# Editing an antibody against Thiamine S protein

The target was Thiamine S protein from Bacteroidota, or possibly one domain of it. Its binding site combined parts of its helices and strands with an acidic loop and the C-terminal tail.

Target sequence: MATVIIPTPLRKFTDQQASVKLDAETVQAAIDRLIELYPVLAQHLLDKEGQVRAFVRIFLEDEDILALDGPNTALKSDSTLSIIPAIAGGIDL

The binder was an antibody Fv with this starting sequence: VH: QVQLVQSGAEVKKPGASVKVSCKASGYTSKIYIIHWVRQAPGQGLEWMGYIFFYDGETNYHQNFKDRVTMTRDTSISTAYMELSRLRSDDTAVYYCARDGLLSPNEFFFDPWGQGTTVTVSS VL: DIVMSQSPSSLSASVGDRVTITCKSSQSVYSSFFDDNLLAWYQQKPGKSPKLLIYWADERASGVPDRFSGSGSGTDFTLTISSLQPEDFATYYCQQVRSGFTFGQGTKLEIK

A model of the two together, with the target as the first chain:
Amino acid sequence: MATVIIPTPLRKFTDQQASVKLDAETVQAAIDRLIELYPVLAQHLLDKEGQVRAFVRIFLEDEDILALDGPNTALKSDSTLSIIPAIAGGIDL
Amino acid sequence: QVQLVQSGAEVKKPGASVKVSCKASGYTSKIYIIHWVRQAPGQGLEWMGYIFFYDGETNYHQNFKDRVTMTRDTSISTAYMELSRLRSDDTAVYYCARDGLLSPNEFFFDPWGQGTTVTVSS
Amino acid sequence: DIVMSQSPSSLSASVGDRVTITCKSSQSVYSSFFDDNLLAWYQQKPGKSPKLLIYWADERASGVPDRFSGSGSGTDFTLTISSLQPEDFATYYCQQVRSGFTFGQGTKLEIK
Repeated sequence: MATVIIPTPLRKFTDQQASVKLDAETVQAAIDRLIELYPVLAQHLLDKEGQVRAFVRIFLEDEDILALDGPNTALKSDSTLSIIPAIAGGIDL
Repeated sequence: QVQLVQSGAEVKKPGASVKVSCKASGYTSKIYIIHWVRQAPGQGLEWMGYIFFYDGETNYHQNFKDRVTMTRDTSISTAYMELSRLRSDDTAVYYCARDGLLSPNEFFFDPWGQGTTVTVSS
Repeated sequence: DIVMSQSPSSLSASVGDRVTITCKSSQSVYSSFFDDNLLAWYQQKPGKSPKLLIYWADERASGVPDRFSGSGSGTDFTLTISSLQPEDFATYYCQQVRSGFTFGQGTKLEIK
């Protein structure tokens, strides 16, 4: 099972859990599974088209997935994903 | 515990440049932001900009963008702030401060370096 | 830029006093994305670097005594010290991080 680290201010939407363990083969599958478990996260993590918001960065271990295969990046059973909302220039939602 | 240790005090003449270093210790991840903040004598805190330590992406306050350069060296966990074309009103204490990005106080500055005094005098 | 205005600029108080310091922003610092206020308070003693006291408007940083509390939302915020101690004489700054990273001008708290 992969581990998804939840940004601290969003943990109120994951029952106060700092991380969520889930079965997924790719980063996209992990995000889809996370939304299935905690549907309110969709409005925080996804845009209108259902894509991860541009200001949300996702790291597999210590690497940005954009330097890997993006949403198709493969996961292992001990993989750790970190979800990091960027605040460069502020967040106006 | 994470500490930020800055380089020593500098005395410069107008027109020169200064480069201040900020070494992070006790931290193994590159996923953090280093902010630079200055404080002129008897004055408040002025944010200058940040660098994302992972990829070196920078964001400068408009008041400094023409004179400041922020860089980092991941091999020694050190961030740098260089301010060029110094003026007497650049005399200040220069601080680095960290945003850990994966902590409860994400987006806020903790810890701070000890400060570097830069004196610009003719 | 969001302007942060602190009040008072300075005050004198005695050990044991209850002290309040206010901070007003020119625009709301509330984030609908986080459903919280992007506002912090820092303490700075003479010759020392600032120290984070309060983040998200009302959360105490690690190691900060419970006599310190933050409150407010949107544009109006308050730092309260419920029973002033000798080590609390310092300058206090608010900071917004919703749009840029702007500090208030500071409030100097002196011993009476």

Binder residues are marked HC for the heavy chain or LC for the light chain, and numbering is sequential along each chain. All structures and outcomes were computed, with no experimental check. Each round edited the best design so far, called the template.

## The surface around target Thr8 and Pro9

Round 1 combined HC Ser29 to Tyr with HC Ser103 to Gly. The serines had only grazed target Asp62 and Thr8, respectively. Applied to this binder, the pair was predicted to be neutral for binding, and it was not kept. HC Tyr29 found no lasting partner, while HC Gly103 still brushed target Thr8. Although new polar contacts appeared elsewhere, both edited positions seemed peripheral.

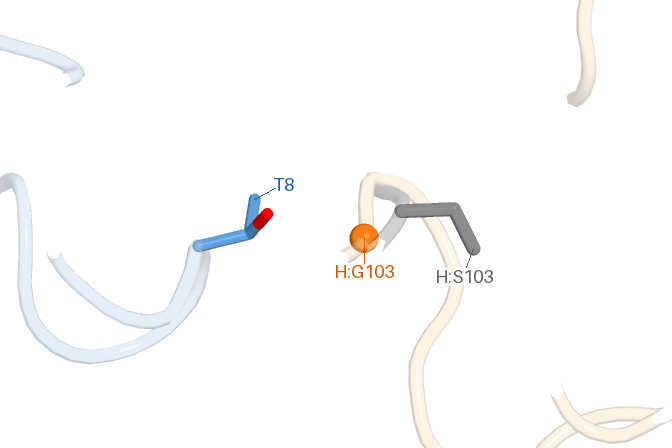
HC Ser103 to Gly is shown beside target Thr8, with the old side chain in gray, the new in orange and the target in blue. Dashes in these pictures mark polar contacts in a single prediction; the text follows the consensus of the predictions, so the two can differ.

Round 2 changed HC Phe52 to Tyr and LC Phe34 to Gln. HC Phe52 had rested on target Arg57 and Phe59. LC Phe34 had lain against target Pro9, Pro85 and Ile91, with its backbone hydrogen-bonded to target Lys12. Here the edits sharply lowered predicted binding and were discarded. No reliable bound arrangement emerged, so there were no new contacts to interpret, and neither edit could be blamed alone.

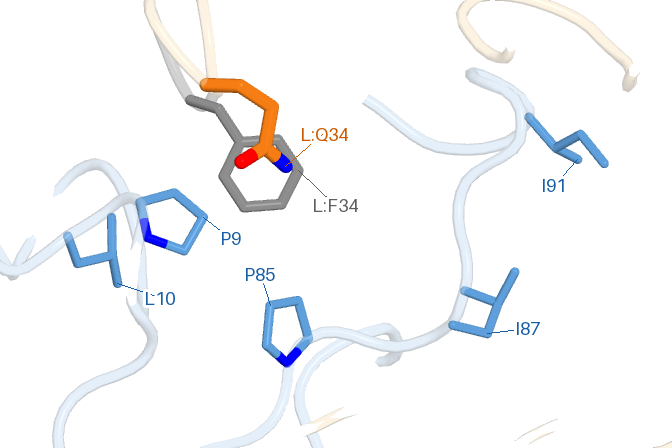
LC Phe34 to Gln is shown with target Pro9, Leu10, Pro85, Ile87 and Ile91.

Round 3 made a single edit, LC Phe34 to His, replacing the same ring against the target prolines. The computed result was a large loss relative to the template, which stayed in place. Again the complex could not be modeled with confidence. Histidine is aromatic but much more polar than phenylalanine, which suggested that this patch needed a hydrophobic partner.

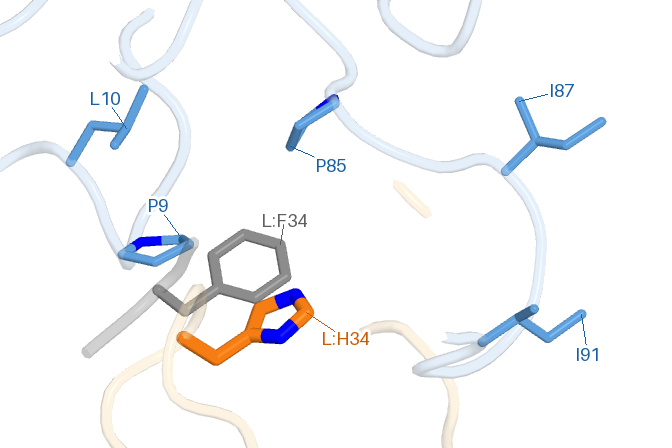
LC Phe34 to His is shown with target Pro9, Leu10, Pro85, Ile87 and Ile91.

Round 4 paired HC Glu106 to Met with LC Phe34 to Leu. The glutamate had skimmed target Pro7, Thr8, Pro9, Ile84 and Pro85, overlapping the patch covered by the phenylalanine. Modeled together, the edits appeared to enhance binding, and both entered the template. HC Met106 packed against target Pro9 and Pro85, while LC Leu34 retained target Pro9, Ile91 and the backbone bond to Lys12. A flexible, nonpolar methionine plausibly suited proline rings better than a carboxylate did, but this round could not divide the credit.

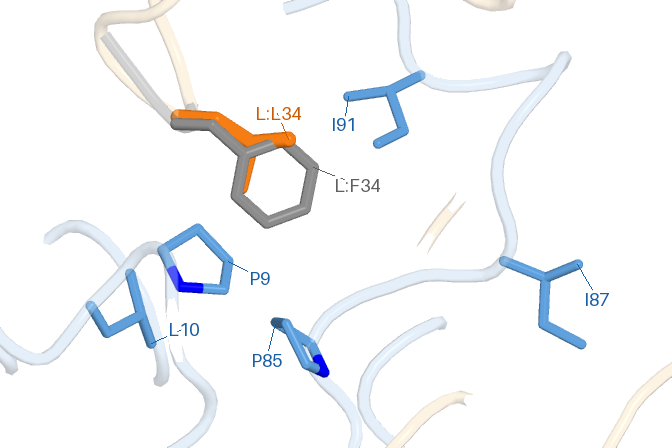
LC Phe34 to Leu is shown with target Pro9, Leu10, Pro85, Ile87 and Ile91.

## The acidic loop and the middle of the tail

Round 5 changed HC Lys30 to Arg, where the lysine had made only glancing contact with target Glu63. The predicted affinity roughly equaled that of the template, so lysine stayed. Arginine formed a salt bridge with target Glu63, but ion pairs at the edge of an interface compete with water, which may have offset the benefit.

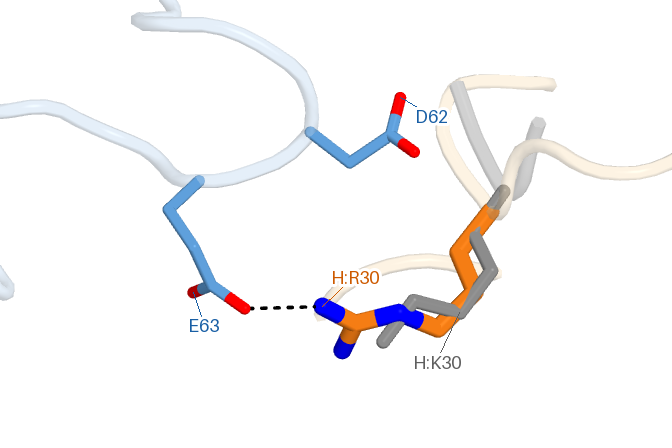
HC Lys30 to Arg is shown beside target Asp62 and Glu63.

Round 6 changed HC Ile33 to Met, replacing a side chain that leaned on target Ile87. What this did to modeled binding was leave it much as it was, and the edit was dropped. Methionine made no persistent target contact, so the isoleucine's packing probably contributed little.

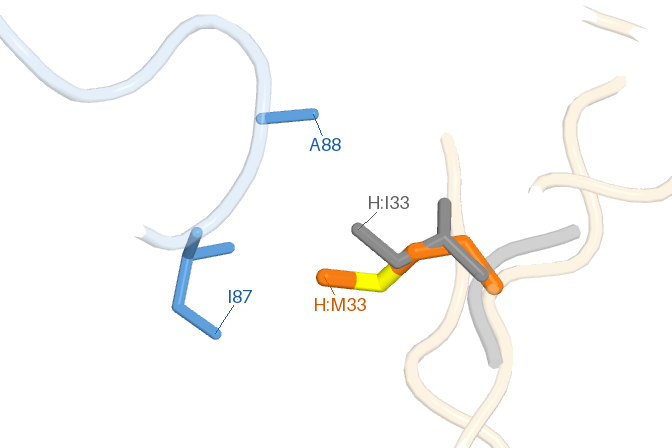
HC Ile33 to Met is shown near target Ile87 and Ala88.

Round 7 changed LC Phe101 to Tyr in CDR-L3, where the ring had sat against target Ala88 and Gly89. The edit was predicted to be beneficial for binding and was carried forward. Tyrosine touched those residues only lightly. Meanwhile, HC Phe52 and HC Leu101 replaced HC Tyr50 against target Ile87, and LC Val97 and LC Gly100 lost backbone hydrogen bonds to target Gly89. The added hydroxyl may have shifted how the tail was seated, though this mixed exchange did not clearly explain the gain.

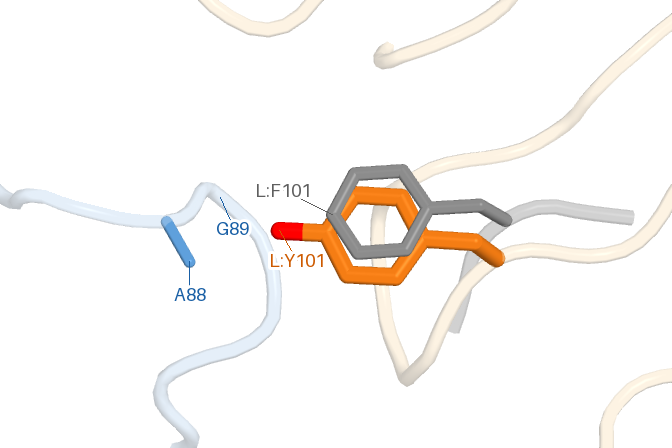
LC Phe101 to Tyr is shown beside target Ala88 and Gly89.

Round 8 repeated HC Lys30 to Arg on the new template, in which the lysine had no stable target contact. Here the edit kept predicted binding steady and was again left out. Arginine formed a salt bridge with target Glu63 and a hydrogen bond to the backbone of target Asp62. As before, the bonds may only have repaid the cost of displacing water.

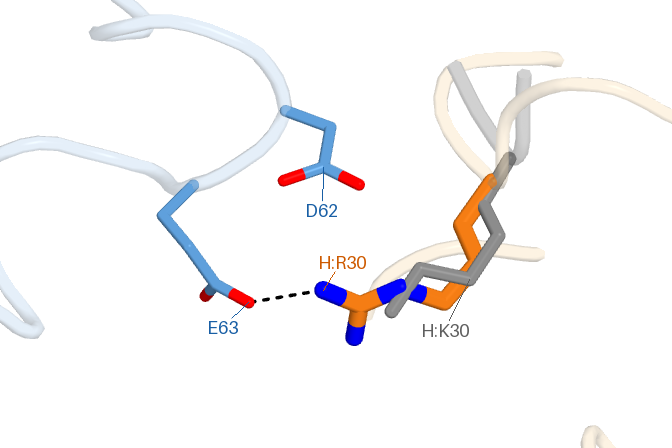
HC Lys30 to Arg is shown with target Asp62 and Glu63.

## The strand surface and the neighboring prolines

Round 9 changed HC Ile31 to Leu, at a CDR-H1 position packed against target Phe59. The computed result was a loss of binding relative to the template, which kept isoleucine. Leucine still reached target Phe59, but packing was lost between HC Tyr54 and target Glu63, and between LC Asp35 and target Lys12. Because leucine and isoleucine are isomers with different branch points, shape was the likely cause.

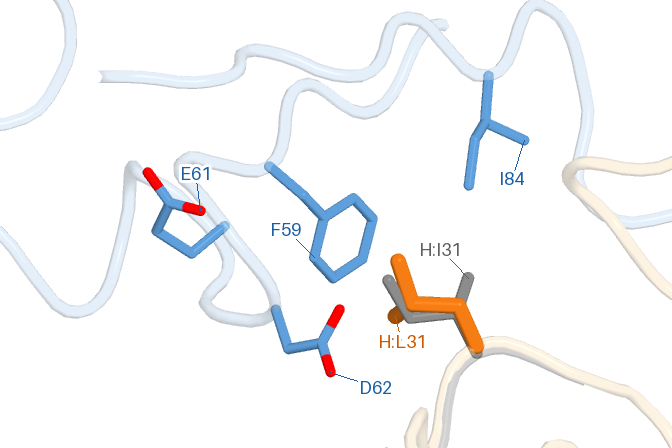
HC Ile31 to Leu is shown with target Phe59, Glu61, Asp62 and Ile84.

Round 10 changed HC Pro104 to Thr in CDR-H3, where proline had just reached target Thr8. As modeled, the edit appeared to leave binding unaffected, and it was not adopted. Threonine settled more closely against target Thr8, and HC Tyr50 regained target Ile87. The extra packing may have been balanced by losing proline's restraint on the loop.

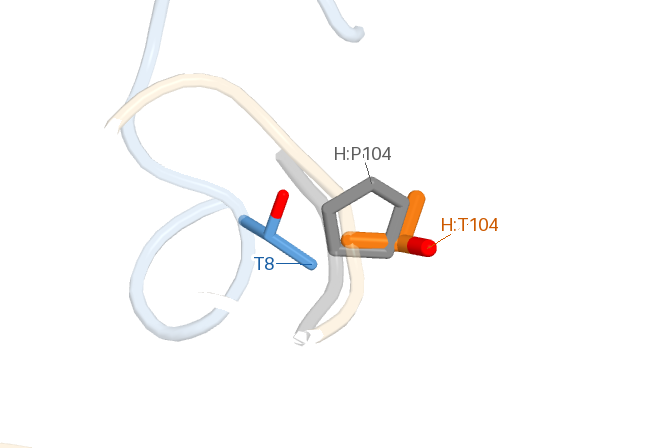
HC Pro104 to Thr is shown beside target Thr8.

Round 11 combined HC Met106 to Glu with LC Asp35 to Glu. Methionine had covered target Pro9 and Pro85, while aspartate had held target Lys12 through packing, a salt bridge and a backbone hydrogen bond. The predicted affinity trailed far behind that of the template, and both edits were rejected. HC Glu106 merely skirted the prolines. LC Glu35 kept the backbone bond but lost the salt bridge and lay against target Phe13. Lost nonpolar packing and a displaced charge could each have contributed.

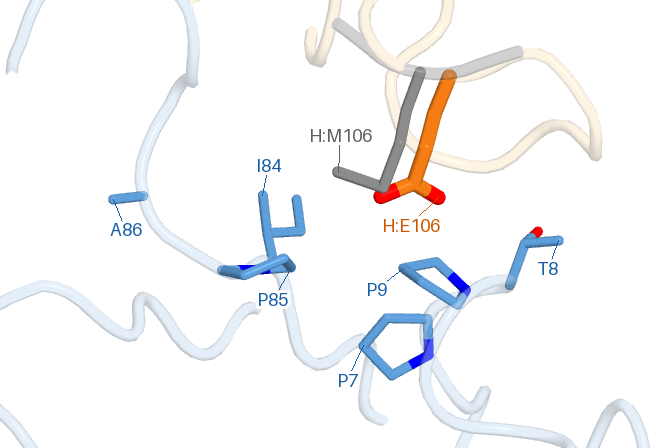
HC Met106 to Glu is shown with target Pro7, Thr8, Pro9, Ile84, Pro85 and Ala86.

Round 12 changed only HC Met106 to Gln, at the same contact with target Pro9 and Pro85. What this did to predicted binding was weaken it, so methionine remained. Glutamine made only faint contact with target Ile84, Pro85 and Ala86, and LC Leu34 lost its backbone bond to target Lys12. Glutamine is uncharged and close to methionine in size, so the position appeared to need nonpolar character as well as reach.

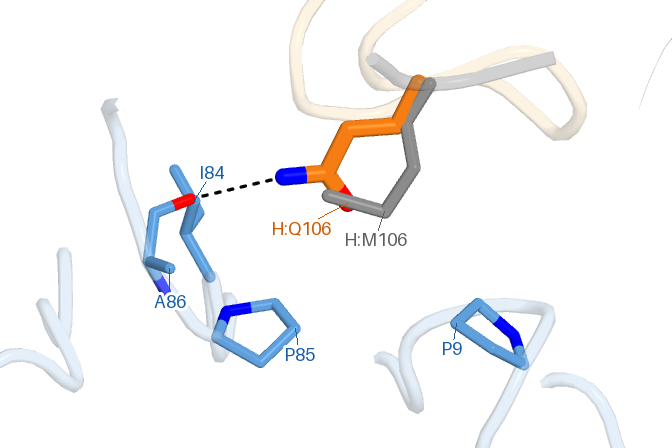
HC Met106 to Gln is shown with target Pro9, Ile84, Pro85 and Ala86.

## The tail and the acidic side chains

Round 13 changed LC Gly100 to Lys, at a position in marginal contact with target Gly90. The edit was predicted to be neutral for binding and was not retained. Lysine engaged nothing consistently, probably because it faced solvent. HC Met106 lost its packing with target Pro85 at no evident cost.

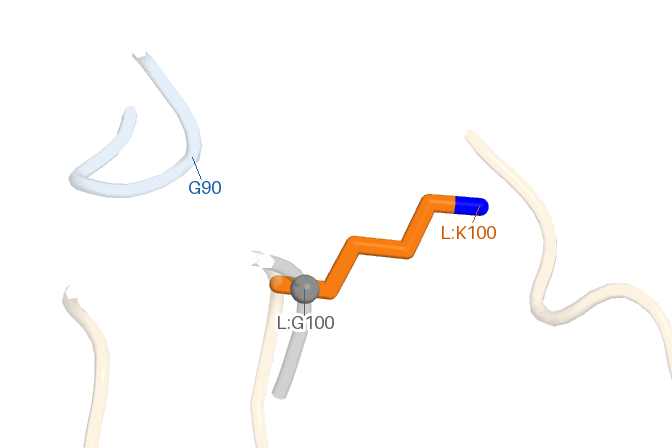
LC Gly100 to Lys is shown near target Gly90.

Round 14 changed HC Phe107 to Pro, removing a CDR-H3 ring that lay along target Ala86, Ala88 and Gly89. Here the edit lowered computed binding and was discarded. Proline made no sustained target contact, and new packing between HC Leu102 and target Ser82 did not compensate. Alanine and glycine leave the backbone accessible, and a broad aromatic face probably covered this stretch better than compact proline could.

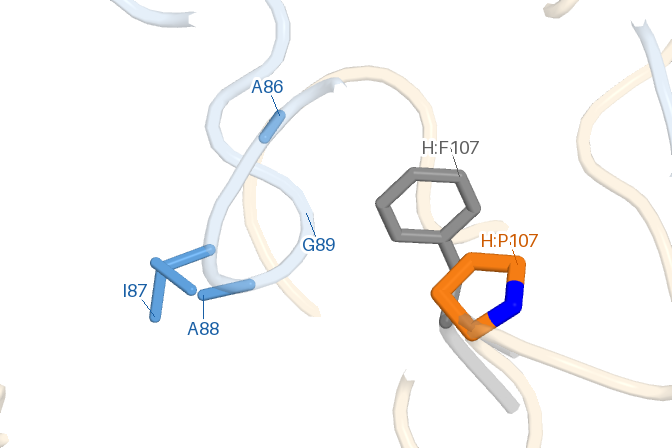
HC Phe107 to Pro is shown with target Ala86, Ile87, Ala88 and Gly89.

Round 15 paired HC Tyr54 to Phe with LC Arg98 to Tyr. HC Tyr54 had packed against target Phe59, Glu63 and Asp64, hydrogen-bonding to Glu63 and the Asp64 backbone. LC Arg98 had formed a salt bridge with target Asp92. The modeled result was a large loss of binding, and the template stood. HC Phe54 preserved the packing without the hydrogen bonds, while LC Tyr98 met target Asp92 with packing and a hydrogen bond in place of the ion pair. Both edits removed polar interactions with acidic residues, and either could have driven the loss.

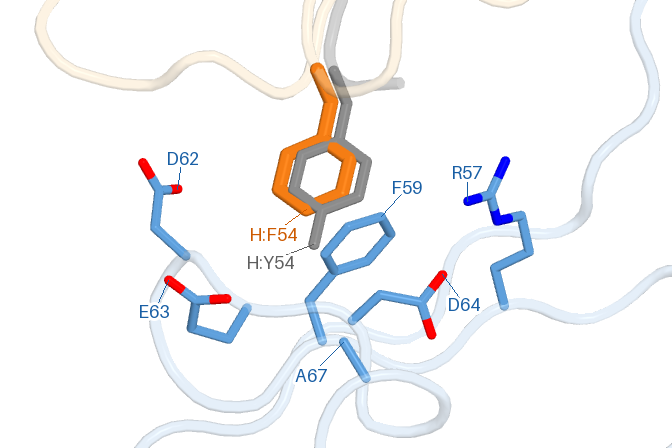
HC Tyr54 to Phe is shown with target Arg57, Phe59, Asp62, Glu63, Asp64 and Ala67.

## From the proline patch to target Arg57

Round 16 changed LC Leu34 to Phe, restoring the starting residue. In this template, leucine touched target Pro9 and Pro85 and bonded through its backbone to target Lys12. As modeled, the edit appeared to enhance binding, and it joined the template. Phenylalanine kept those contacts and added target Leu10. Nearby, LC Ser31 and LC Ser32 gained hydrogen bonds to the target's tail, although some packing was lost elsewhere. The larger ring probably filled the hydrophobic patch more fully. This also suggested that HC Met106 had supplied the gain in round 4, consistent with round 12.

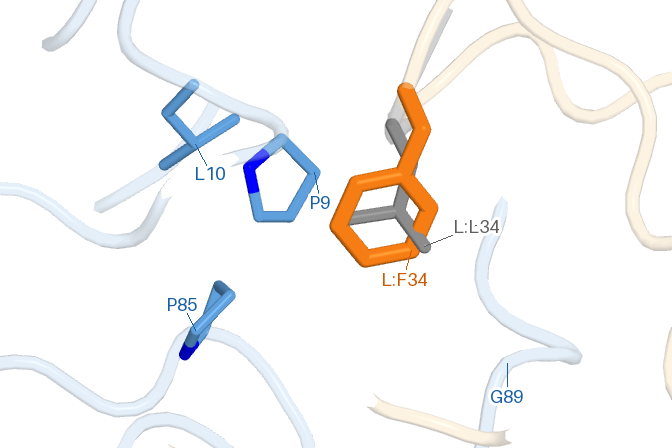
LC Leu34 to Phe is shown with target Pro9, Leu10, Pro85 and Gly89.

Round 17 changed HC Asn105 to His, at a CDR-H3 position with no regular target partner. The predicted affinity about matched that of the template, which kept asparagine. HC Leu101 regained target Ile84, but histidine itself stayed unengaged, which probably explained the tolerance.

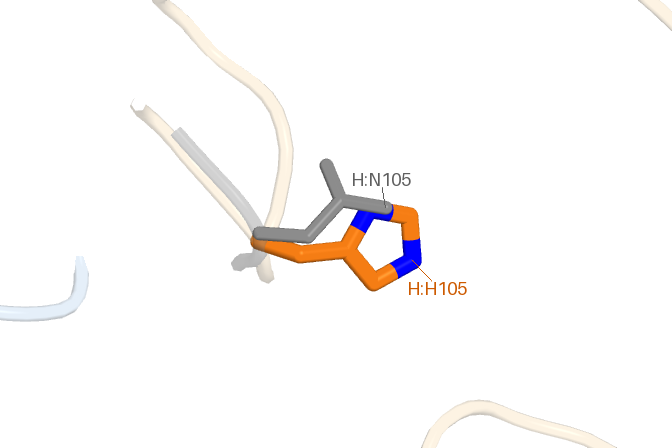
HC Asn105 to His is shown with no target residue close enough to draw.

Round 18 changed HC Glu57 to Tyr in CDR-H2, where glutamate had formed a salt bridge with target Arg57. The edit greatly weakened predicted binding and was rejected. Tyrosine found no stable hold on the target, and HC Phe107 lost contact with target Ile87 and Gly89. Contacts gained elsewhere did not compensate. The ion pair may have helped position the whole binder as well as attracting the arginine.

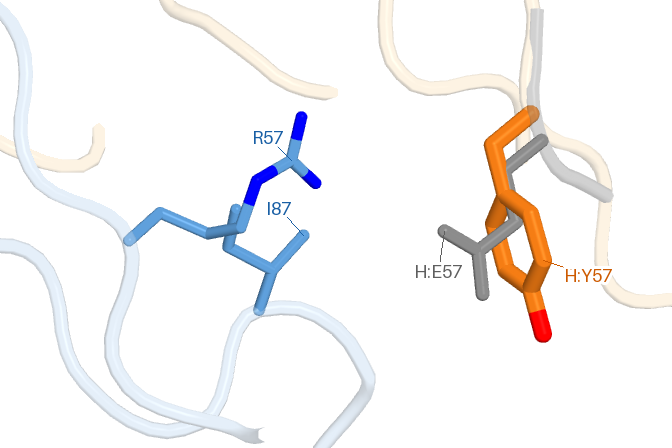
HC Glu57 to Tyr is shown with target Arg57 and Ile87.

## The interface as a whole

The best design was the template from round 16, which was predicted to bind far better than the start. It differed from the start by HC Glu106 to Met and LC Phe101 to Tyr.

Final sequence: VH: QVQLVQSGAEVKKPGASVKVSCKASGYTSKIYIIHWVRQAPGQGLEWMGYIFFYDGETNYHQNFKDRVTMTRDTSISTAYMELSRLRSDDTAVYYCARDGLLSPNMFFFDPWGQGTTVTVSS VL: DIVMSQSPSSLSASVGDRVTITCKSSQSVYSSFFDDNLLAWYQQKPGKSPKLLIYWADERASGVPDRFSGSGSGTDFTLTISSLQPEDFATYYCQQVRSGYTFGQGTKLEIK

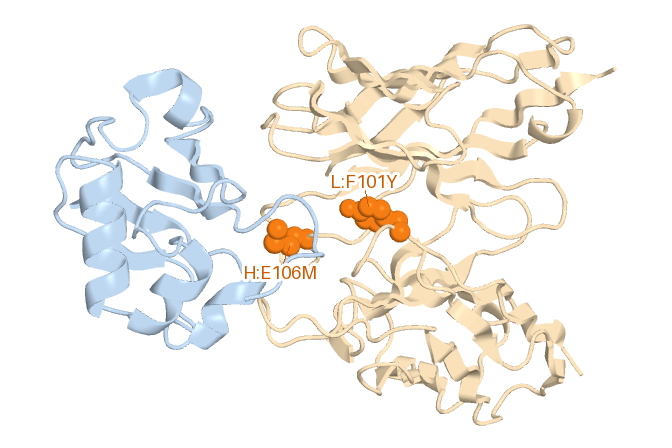
The final complex is shown with the target in pale blue, the binder in pale orange and the side chains that differ from the start as orange spheres.

The predictions favored nonpolar cover over target Pro9 and Pro85, best supplied by LC Phe34 and HC Met106. They also favored the broad ring of HC Phe107 along the tail, the beta-branched HC Ile31 against target Phe59 and, for less clear reasons, LC Tyr101. LC Phe33 packed extensively but was never edited.

Around this core, the predictions favored matched polar partners, most clearly the acidic HC Glu57 opposite target Arg57. Paired edits gave less direct support to LC Asp35 at target Lys12, LC Arg98 at target Asp92 and the hydroxyl of HC Tyr54 at the acidic loop. Extra contacts at the rim brought no predicted benefit. The changes to avoid were polar side chains over the prolines, loss of the ring along the tail and removal of established charge partners.